The starting design is a 118-residue nanobody set against a gamma-glutamylcyclotransferase family protein from an unclassified Mucilaginibacter. All structures and binding outcomes described here are computed, not measured.

The target, possibly one domain of the protein: MAYLFVYGTLLNDIGHQIVGSIAAKMQLGDHGQTSGALYDLGEYPALVETGNNADTVKGEVYIVTDAQMVFDILDEYEGVNDSPALYSRELKPVTLSGGQVVDCWVYVYQQPIEEHHLKIQGGDYITHRNSNINGI

The starting nanobody: QVQLVESGGGLVQAGGSLRLSCAASGSTFRLQAMGWYRQAPGKQRDFLAVILSGGTTAYADSVKGRFTISRDNAKNTAYLQMNSLKVEDTAVYYCAAKHTFLAYSSYWGQGTQVTVSS

Modelled complex:
Amino acid sequence: MAYLFVYGTLLNDIGHQIVGSIAAKMQLGDHGQTSGALYDLGEYPALVETGNNADTVKGEVYIVTDAQMVFDILDEYEGVNDSPALYSRELKPVTLSGGQVVDCWVYVYQQPIEEHHLKIQGGDYITHRNSNINGI
Amino acid sequence: QVQLVESGGGLVQAGGSLRLSCAASGSTFRLQAMGWYRQAPGKQRDFLAVILSGGTTAYADSVKGRFTISRDNAKNTAYLQMNSLKVEDTAVYYCAAKHTFLAYSSYWGQGTQVTVSS
Repeated sequence: MAYLFVYGTLLNDIGHQIVGSIAAKMQLGDHGQTSGALYDLGEYPALVETGNNADTVKGEVYIVTDAQMVFDILDEYEGVNDSPALYSRELKPVTLSGGQVVDCWVYVYQQPIEEHHLKIQGGDYITHRNSNINGI
Repeated sequence: QVQLVESGGGLVQAGGSLRLSCAASGSTFRLQAMGWYRQAPGKQRDFLAVILSGGTTAYADSVKGRFTISRDNAKNTAYLQMNSLKVEDTAVYYCAAKHTFLAYSSYWGQGTQVTVSS
């Protein structure tokens, strides 16, 4: 049994059959946060490791029951095996809503952050994207 | 920014074949998921097939064995080979793509009409 921390979207309209098969192996267990800076790259989010612990990223913690099958699919989807890799899957401490700390797998962005990429203050990707719908 | 353009649709007799293409432009990074959907008039949009950048595929049961999805990663292009077409396959076929599992939104093409006559 493994834990996965998700700071982006988990399911959407594309790839439903592939994601549907792994979703049966994933159960939402809690909300949590981990260290890192979060950026909006326009198309997708990027959690980047920093040298300071002032920045946090909010997300959801999933319980994964078939870790090899789930991570084989997600690693392909997240470009872990690409050259160059888009993300790496790394084990990070995550603080749960009750204050417990558990080690979770997290997709950590491996490409450079550029000047035009927007840092998401507060580390909440979903809220950030919803507020951008207003277009102001 | 990312644009998806479908091509290869048209009129075909039942039992025939068509190959659809979906070319993606406006992105410097590979689209990790590319797929095909279709929508007949008055119906919900139906999933058909999806392919990940490493070649993993999934198909709707209704098209398994008749349709084959493939991709050219260097061109950010996906293909749908449709064989043994039936009148029931008549629909607008949409390409869809997504950068990563974590991305907020998917991209959609404008669609290409496929009409299968008896």

Numbering runs sequentially along each chain, with no antibody scheme applied. The binder's CDR3 lies across the target's loop from Tyr7 to Leu10 and its Glu43, Tyr44 and Glu78. CDR2 meets target Ile18, Glu76 and Tyr77, while CDR1 reaches Tyr77, Asp82 and Leu86. Framework residues touch target Asp13, Ile14 and Gln17.

Due to p.Thr100Ser in CDR3, the predicted interaction is essentially undisturbed. The binder's threonine rests against target Tyr44 and Tyr87. Serine, a methyl group smaller, keeps Tyr44, lets go of Tyr87 and hydrogen-bonds to target Glu78, so polar gain may offset lost packing. The starting design remains the best design so far.

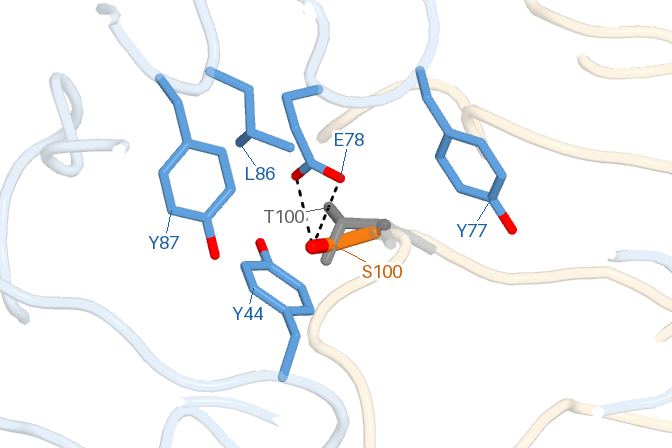
Replacement p.Thr100Ser near target Tyr44, Glu78 and Tyr87, with the old side chain gray, the new one orange and target residues blue. Throughout, dashed lines are the polar contacts of just the one model drawn; only those that persist from model to model count as bonds in the text.

The predicted effect of p.Thr100Trp on binding is strongly unfavorable. No reliable placement emerges for this mutant, so its contacts cannot be read. The space by target Tyr44 and Tyr87 accepts threonine or serine but is probably too tight for an indole ring. Thr100 stays.

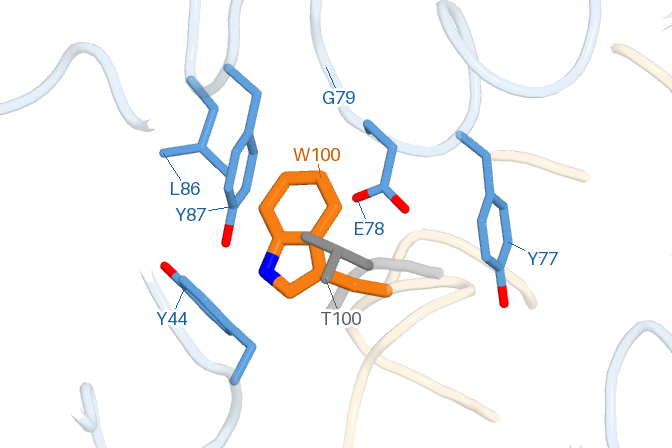
Replacement p.Thr100Trp near target Tyr44, Glu78 and Tyr87.

The computed verdict on p.Ala33Phe in CDR1 is detrimental. Alanine touches target Tyr77, and phenylalanine reaches Ile14 and Gly15 as well. However, binder Tyr37 loses its hydrogen bond to the backbone of target Asp13. The ring may be shifting the neighboring framework rather than filling a vacancy, and it is not adopted.

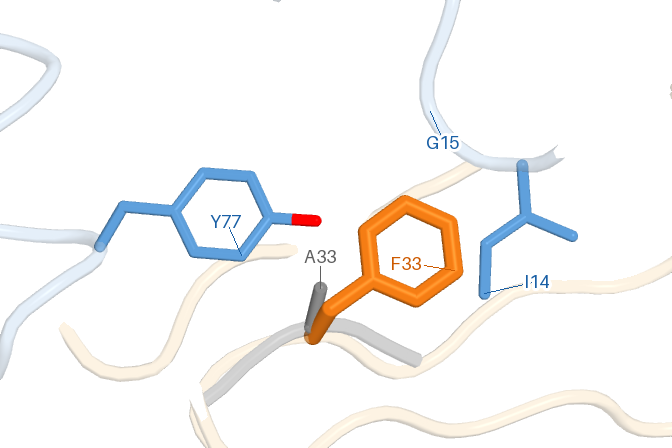
Replacement p.Ala33Phe with target Ile14, Gly15 and Tyr77.

If p.Ala103Asn were made in CDR3, binding would probably be compromised. Alanine lies against target Tyr44, its backbone hydrogen-bonded to target Thr9. The mutant's position on the target is uncertain, but a larger, polar amide plausibly fits poorly where a methyl group sat. Ala103 is retained.

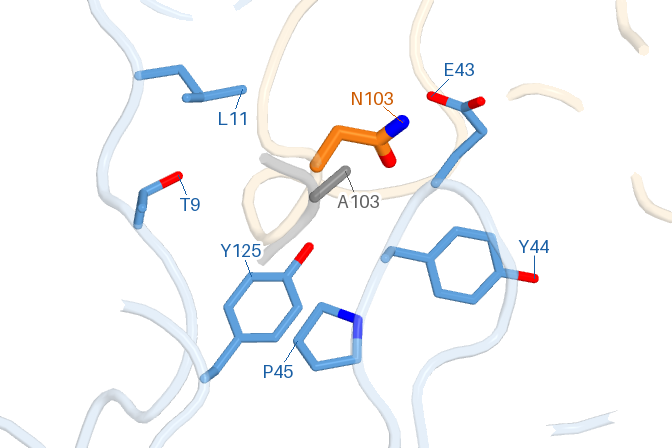
Replacement p.Ala103Asn near target Thr9 and Tyr44.

Also in CDR3, p.Leu102Val makes predicted binding weaker. Leucine nestles among target Tyr7, Gly8, Pro45, Glu78 and Tyr87, with backbone hydrogen bonds to Thr9 and Glu78. Valine only grazes this pocket, and those bonds disappear, as does the one from binder Phe101 to target Glu78. Leucine's extra reach appears to seat the loop, and it is kept.

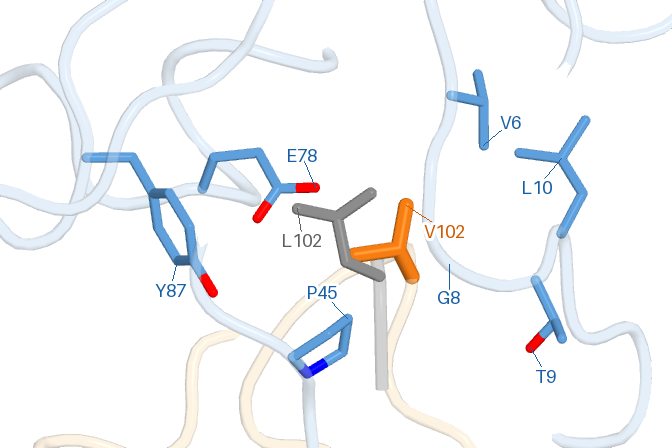
Replacement p.Leu102Val among target Gly8, Thr9, Pro45, Glu78 and Tyr87.

The modelled outcome of p.Leu52Lys in CDR2 is a severely destabilized complex. Leucine covers target Ile18, Glu76 and Tyr77, whereas the lysine mutant finds no dependable binding arrangement. Despite the nearby glutamate, the likely problem is the cost of burying a charge against a largely nonpolar patch. Leu52 stays.

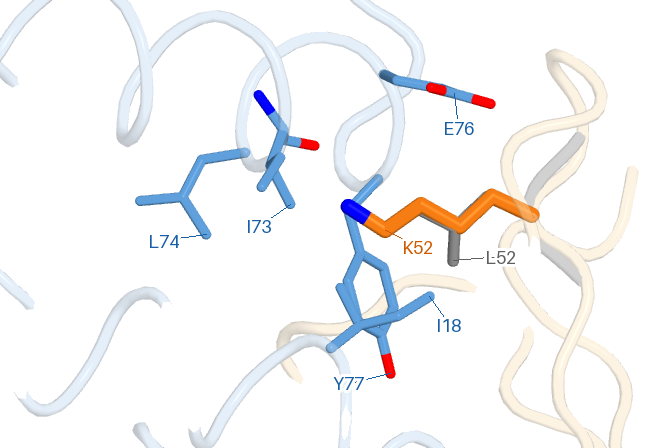
Replacement p.Leu52Lys, overlaid on the earlier design's pose, near target Ile18, Glu76 and Tyr77.

With p.Phe101Ile in CDR3, the computed interaction is much as before. Phenylalanine sits among target Leu10, Val19, Leu74, Tyr77 and Glu78. Isoleucine gives up Leu74 but preserves the rest, including the backbone hydrogen bond to Glu78. An aromatic ring seems dispensable, though the mutant does not displace the starting design.

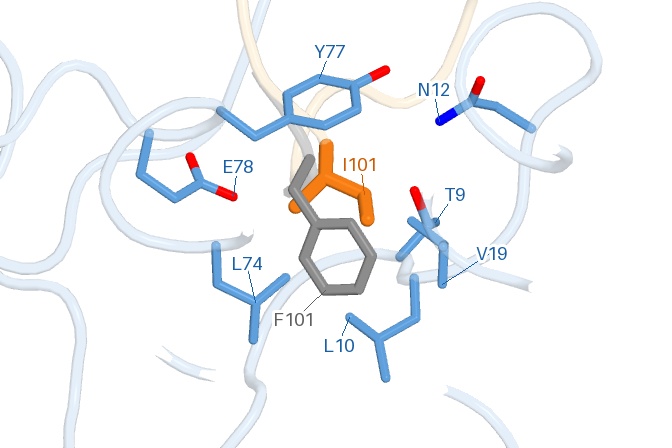
Replacement p.Phe101Ile among target Leu10, Val19, Leu74 and Tyr77.

For p.Phe101His, the expected effect on binding is about null. Histidine loses target Val19 but still reaches Leu74. It hydrogen-bonds to target Glu78, and its backbone bonds to target Thr9. These polar contacts may compensate for the less hydrophobic ring. Phe101 is carried forward.

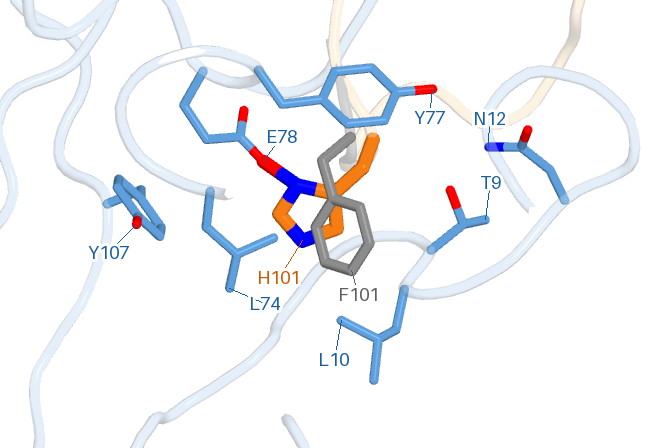
Replacement p.Phe101His near target Thr9, Leu10, Leu74 and Glu78.

The CDR3 mutant p.Ala97Met is predicted to be detrimental. Alanine and methionine both merely brush target Ile14, while binder Ala33 and Trp108 gain contact with it. The contacts do not explain the decline, and the replacement is dropped.

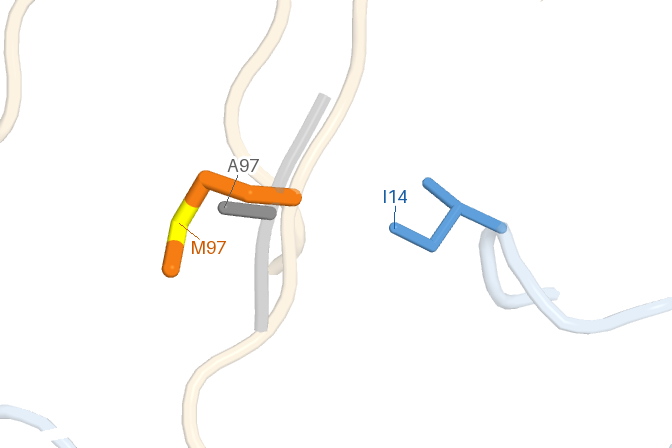
Replacement p.Ala97Met beside target Ile14.

Were p.Gln32Asn made in CDR1, binding would probably be little changed. Glutamine leans on target Tyr77 and hydrogen-bonds to target Asp82. The shorter amide stays against Tyr77 and bonds to its backbone instead, apparently an even exchange. The starting design is still the best design so far.

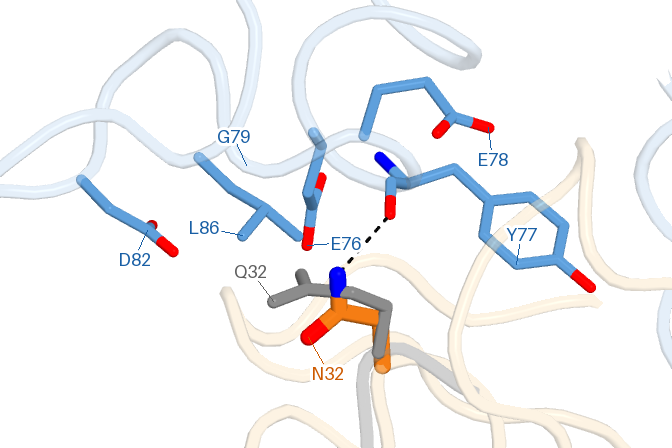
Replacement p.Gln32Asn near target Tyr77 and Asp82.

The binder's CDR3 replacement p.Tyr107Leu makes predicted binding scarcely different. Tyrosine lies against target Glu43, which leucine hardly reaches. That contact seems to contribute little, and with nothing gained the tyrosine stays.

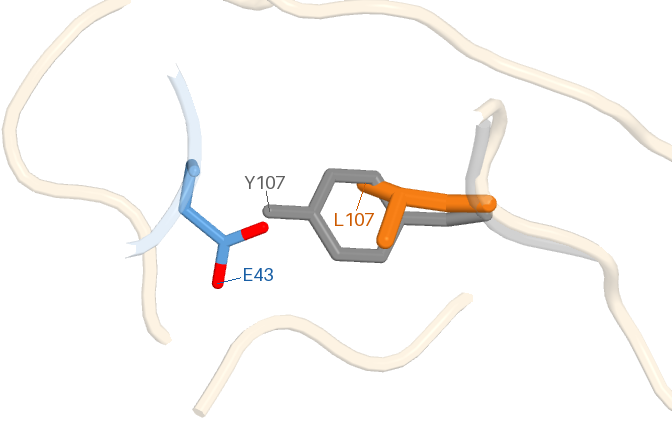
Replacement p.Tyr107Leu beside target Glu43.

In the model, p.His99Asn in CDR3 greatly destabilizes the complex. Histidine lies against target Glu43 and Tyr44, while the mutant cannot be positioned with any certainty. Asparagine can mimic some of histidine's hydrogen bonding but lacks its ring, which may be what this surface needs. His99 is retained.

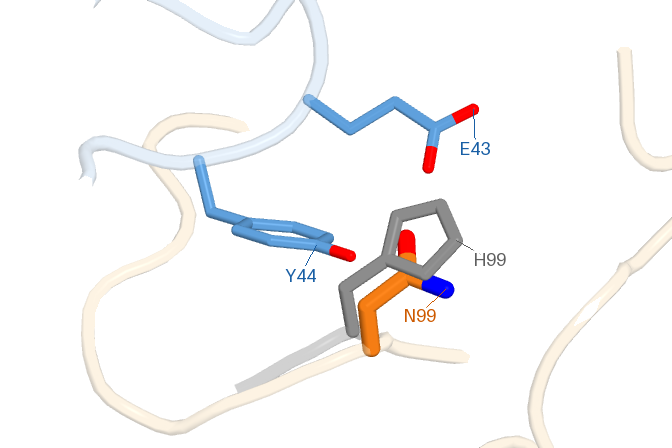
Replacement p.His99Asn near target Glu43 and Tyr44.

Due to p.Phe29Tyr in CDR1, the predicted interaction is reinforced. Phenylalanine touches target Leu86 and Gln111, and tyrosine keeps only Leu86. Some CDR3 contacts also lapse, including the backbone hydrogen bond from binder Ala103 to target Thr9. The contacts do not account for the gain, although a more polar residue may suit this position. The mutant becomes the best design so far.

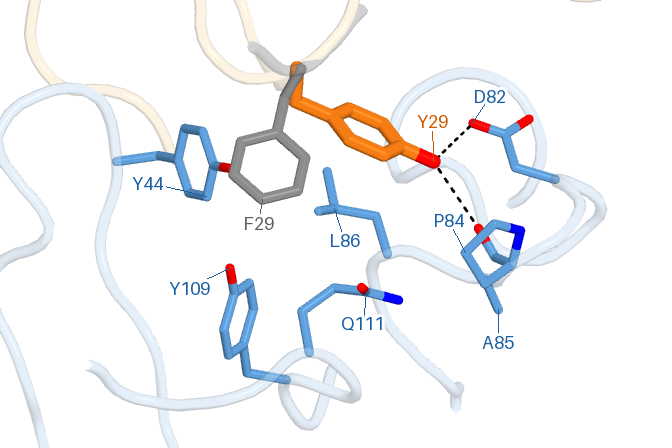
Replacement p.Phe29Tyr near target Leu86 and Gln111.

Relative to that design, the computed effect of p.Tyr29Asn is strongly favorable. Asparagine makes no lasting contact with the target. Instead, neighboring binder Arg30 settles against target Leu86 and hydrogen-bonds to the backbone of target Pro84, while binder Tyr104 gains a backbone bond to target Tyr125. Both replacements at position 29 increase polarity, and removing the ring may also make room for Arg30. That is unlikely to be the whole explanation, since p.Gln32Asn gave Arg30 the same contacts without benefit. The Asn29 mutant is now the best design so far.

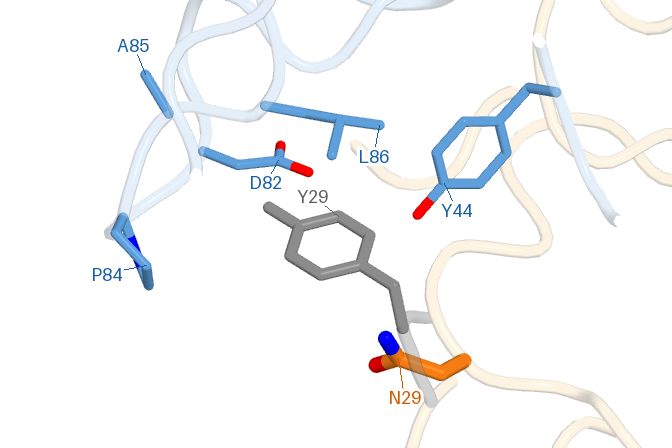
Replacement p.Tyr29Asn near target Asp82, Pro84 and Leu86.

On the Asn29 background, p.Phe101Val is judged detrimental to predicted binding. Valine keeps target Leu10, Tyr77 and the backbone bond to Glu78, but reaches neither Val19 nor Leu74. The tolerated isoleucine and histidine each retained one of those two, suggesting that valine is too short for the pocket. Phe101 stays.

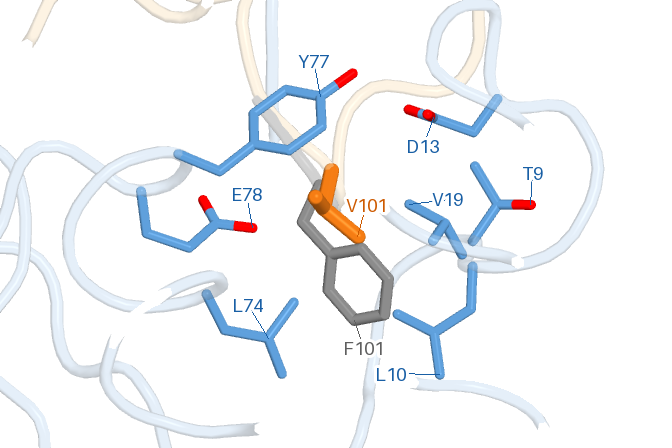
Replacement p.Phe101Val among target Leu10, Val19, Leu74 and Tyr77.

If p.Gln32Arg were made on the same background, binding would probably be badly compromised. Here glutamine rests on target Tyr77 and hydrogen-bonds to Asp82 and the backbone of Glu76. Arginine forms a salt bridge with Asp82 and adds a bond to the Tyr77 backbone, but binder Arg30 loses target Pro84 and binder Phe101 loses target Val19. Since Arg30 already pairs with Asp82, a second long cation may crowd a site where either neutral amide fits. Gln32 is kept.

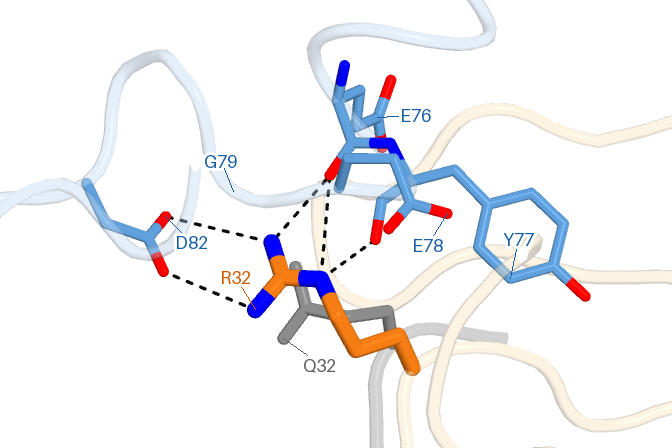
Replacement p.Gln32Arg near target Glu76, Tyr77 and Asp82.

The best design overall differs from the start only by p.Phe29Asn. It is predicted to bind far better, with a confidently modelled interface.

Its sequence: QVQLVESGGGLVQAGGSLRLSCAASGSTNRLQAMGWYRQAPGKQRDFLAVILSGGTTAYADSVKGRFTISRDNAKNTAYLQMNSLKVEDTAVYYCAAKHTFLAYSSYWGQGTQVTVSS

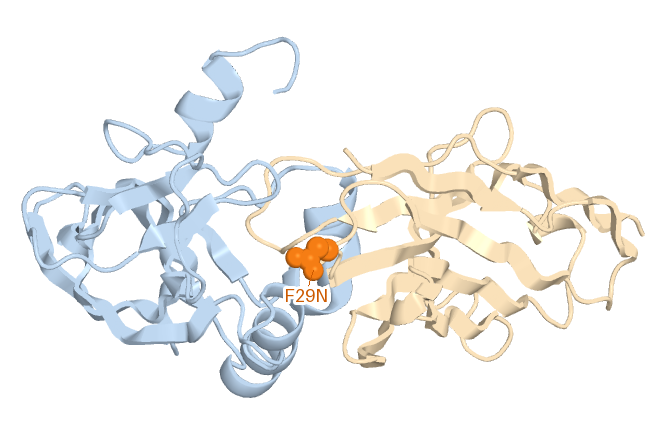
The whole final complex, with the target pale blue, the binder pale orange and the changed side chain, Asn29, as orange spheres.

The predictions favor a binder anchored through CDR3. They prefer histidine at 99 against target Glu43 and Tyr44, small residues at 100 and 103, and leucine at 102 in the pocket by target Tyr7, Pro45 and Tyr87. Position 101 needs enough reach to meet target Val19 or Leu74, which phenylalanine, isoleucine and histidine all provide.

Outside CDR3, the favored pattern is nonpolar Leu52 over target Ile18 and Tyr77, a neutral amide at 32, and small, polar asparagine at 29. The hydrogen bonds from binder residues 54 to 56 to target Glu76, and the salt bridge from binder Arg30 to target Asp82, persist but were not tested directly. The predictions argue against added bulk at binder positions 33, 97, 100 and 103, shortening 101 or 102 to valine, removing the ring at 99, and placing positive charge at 32 or 52, even with an acidic target residue close by.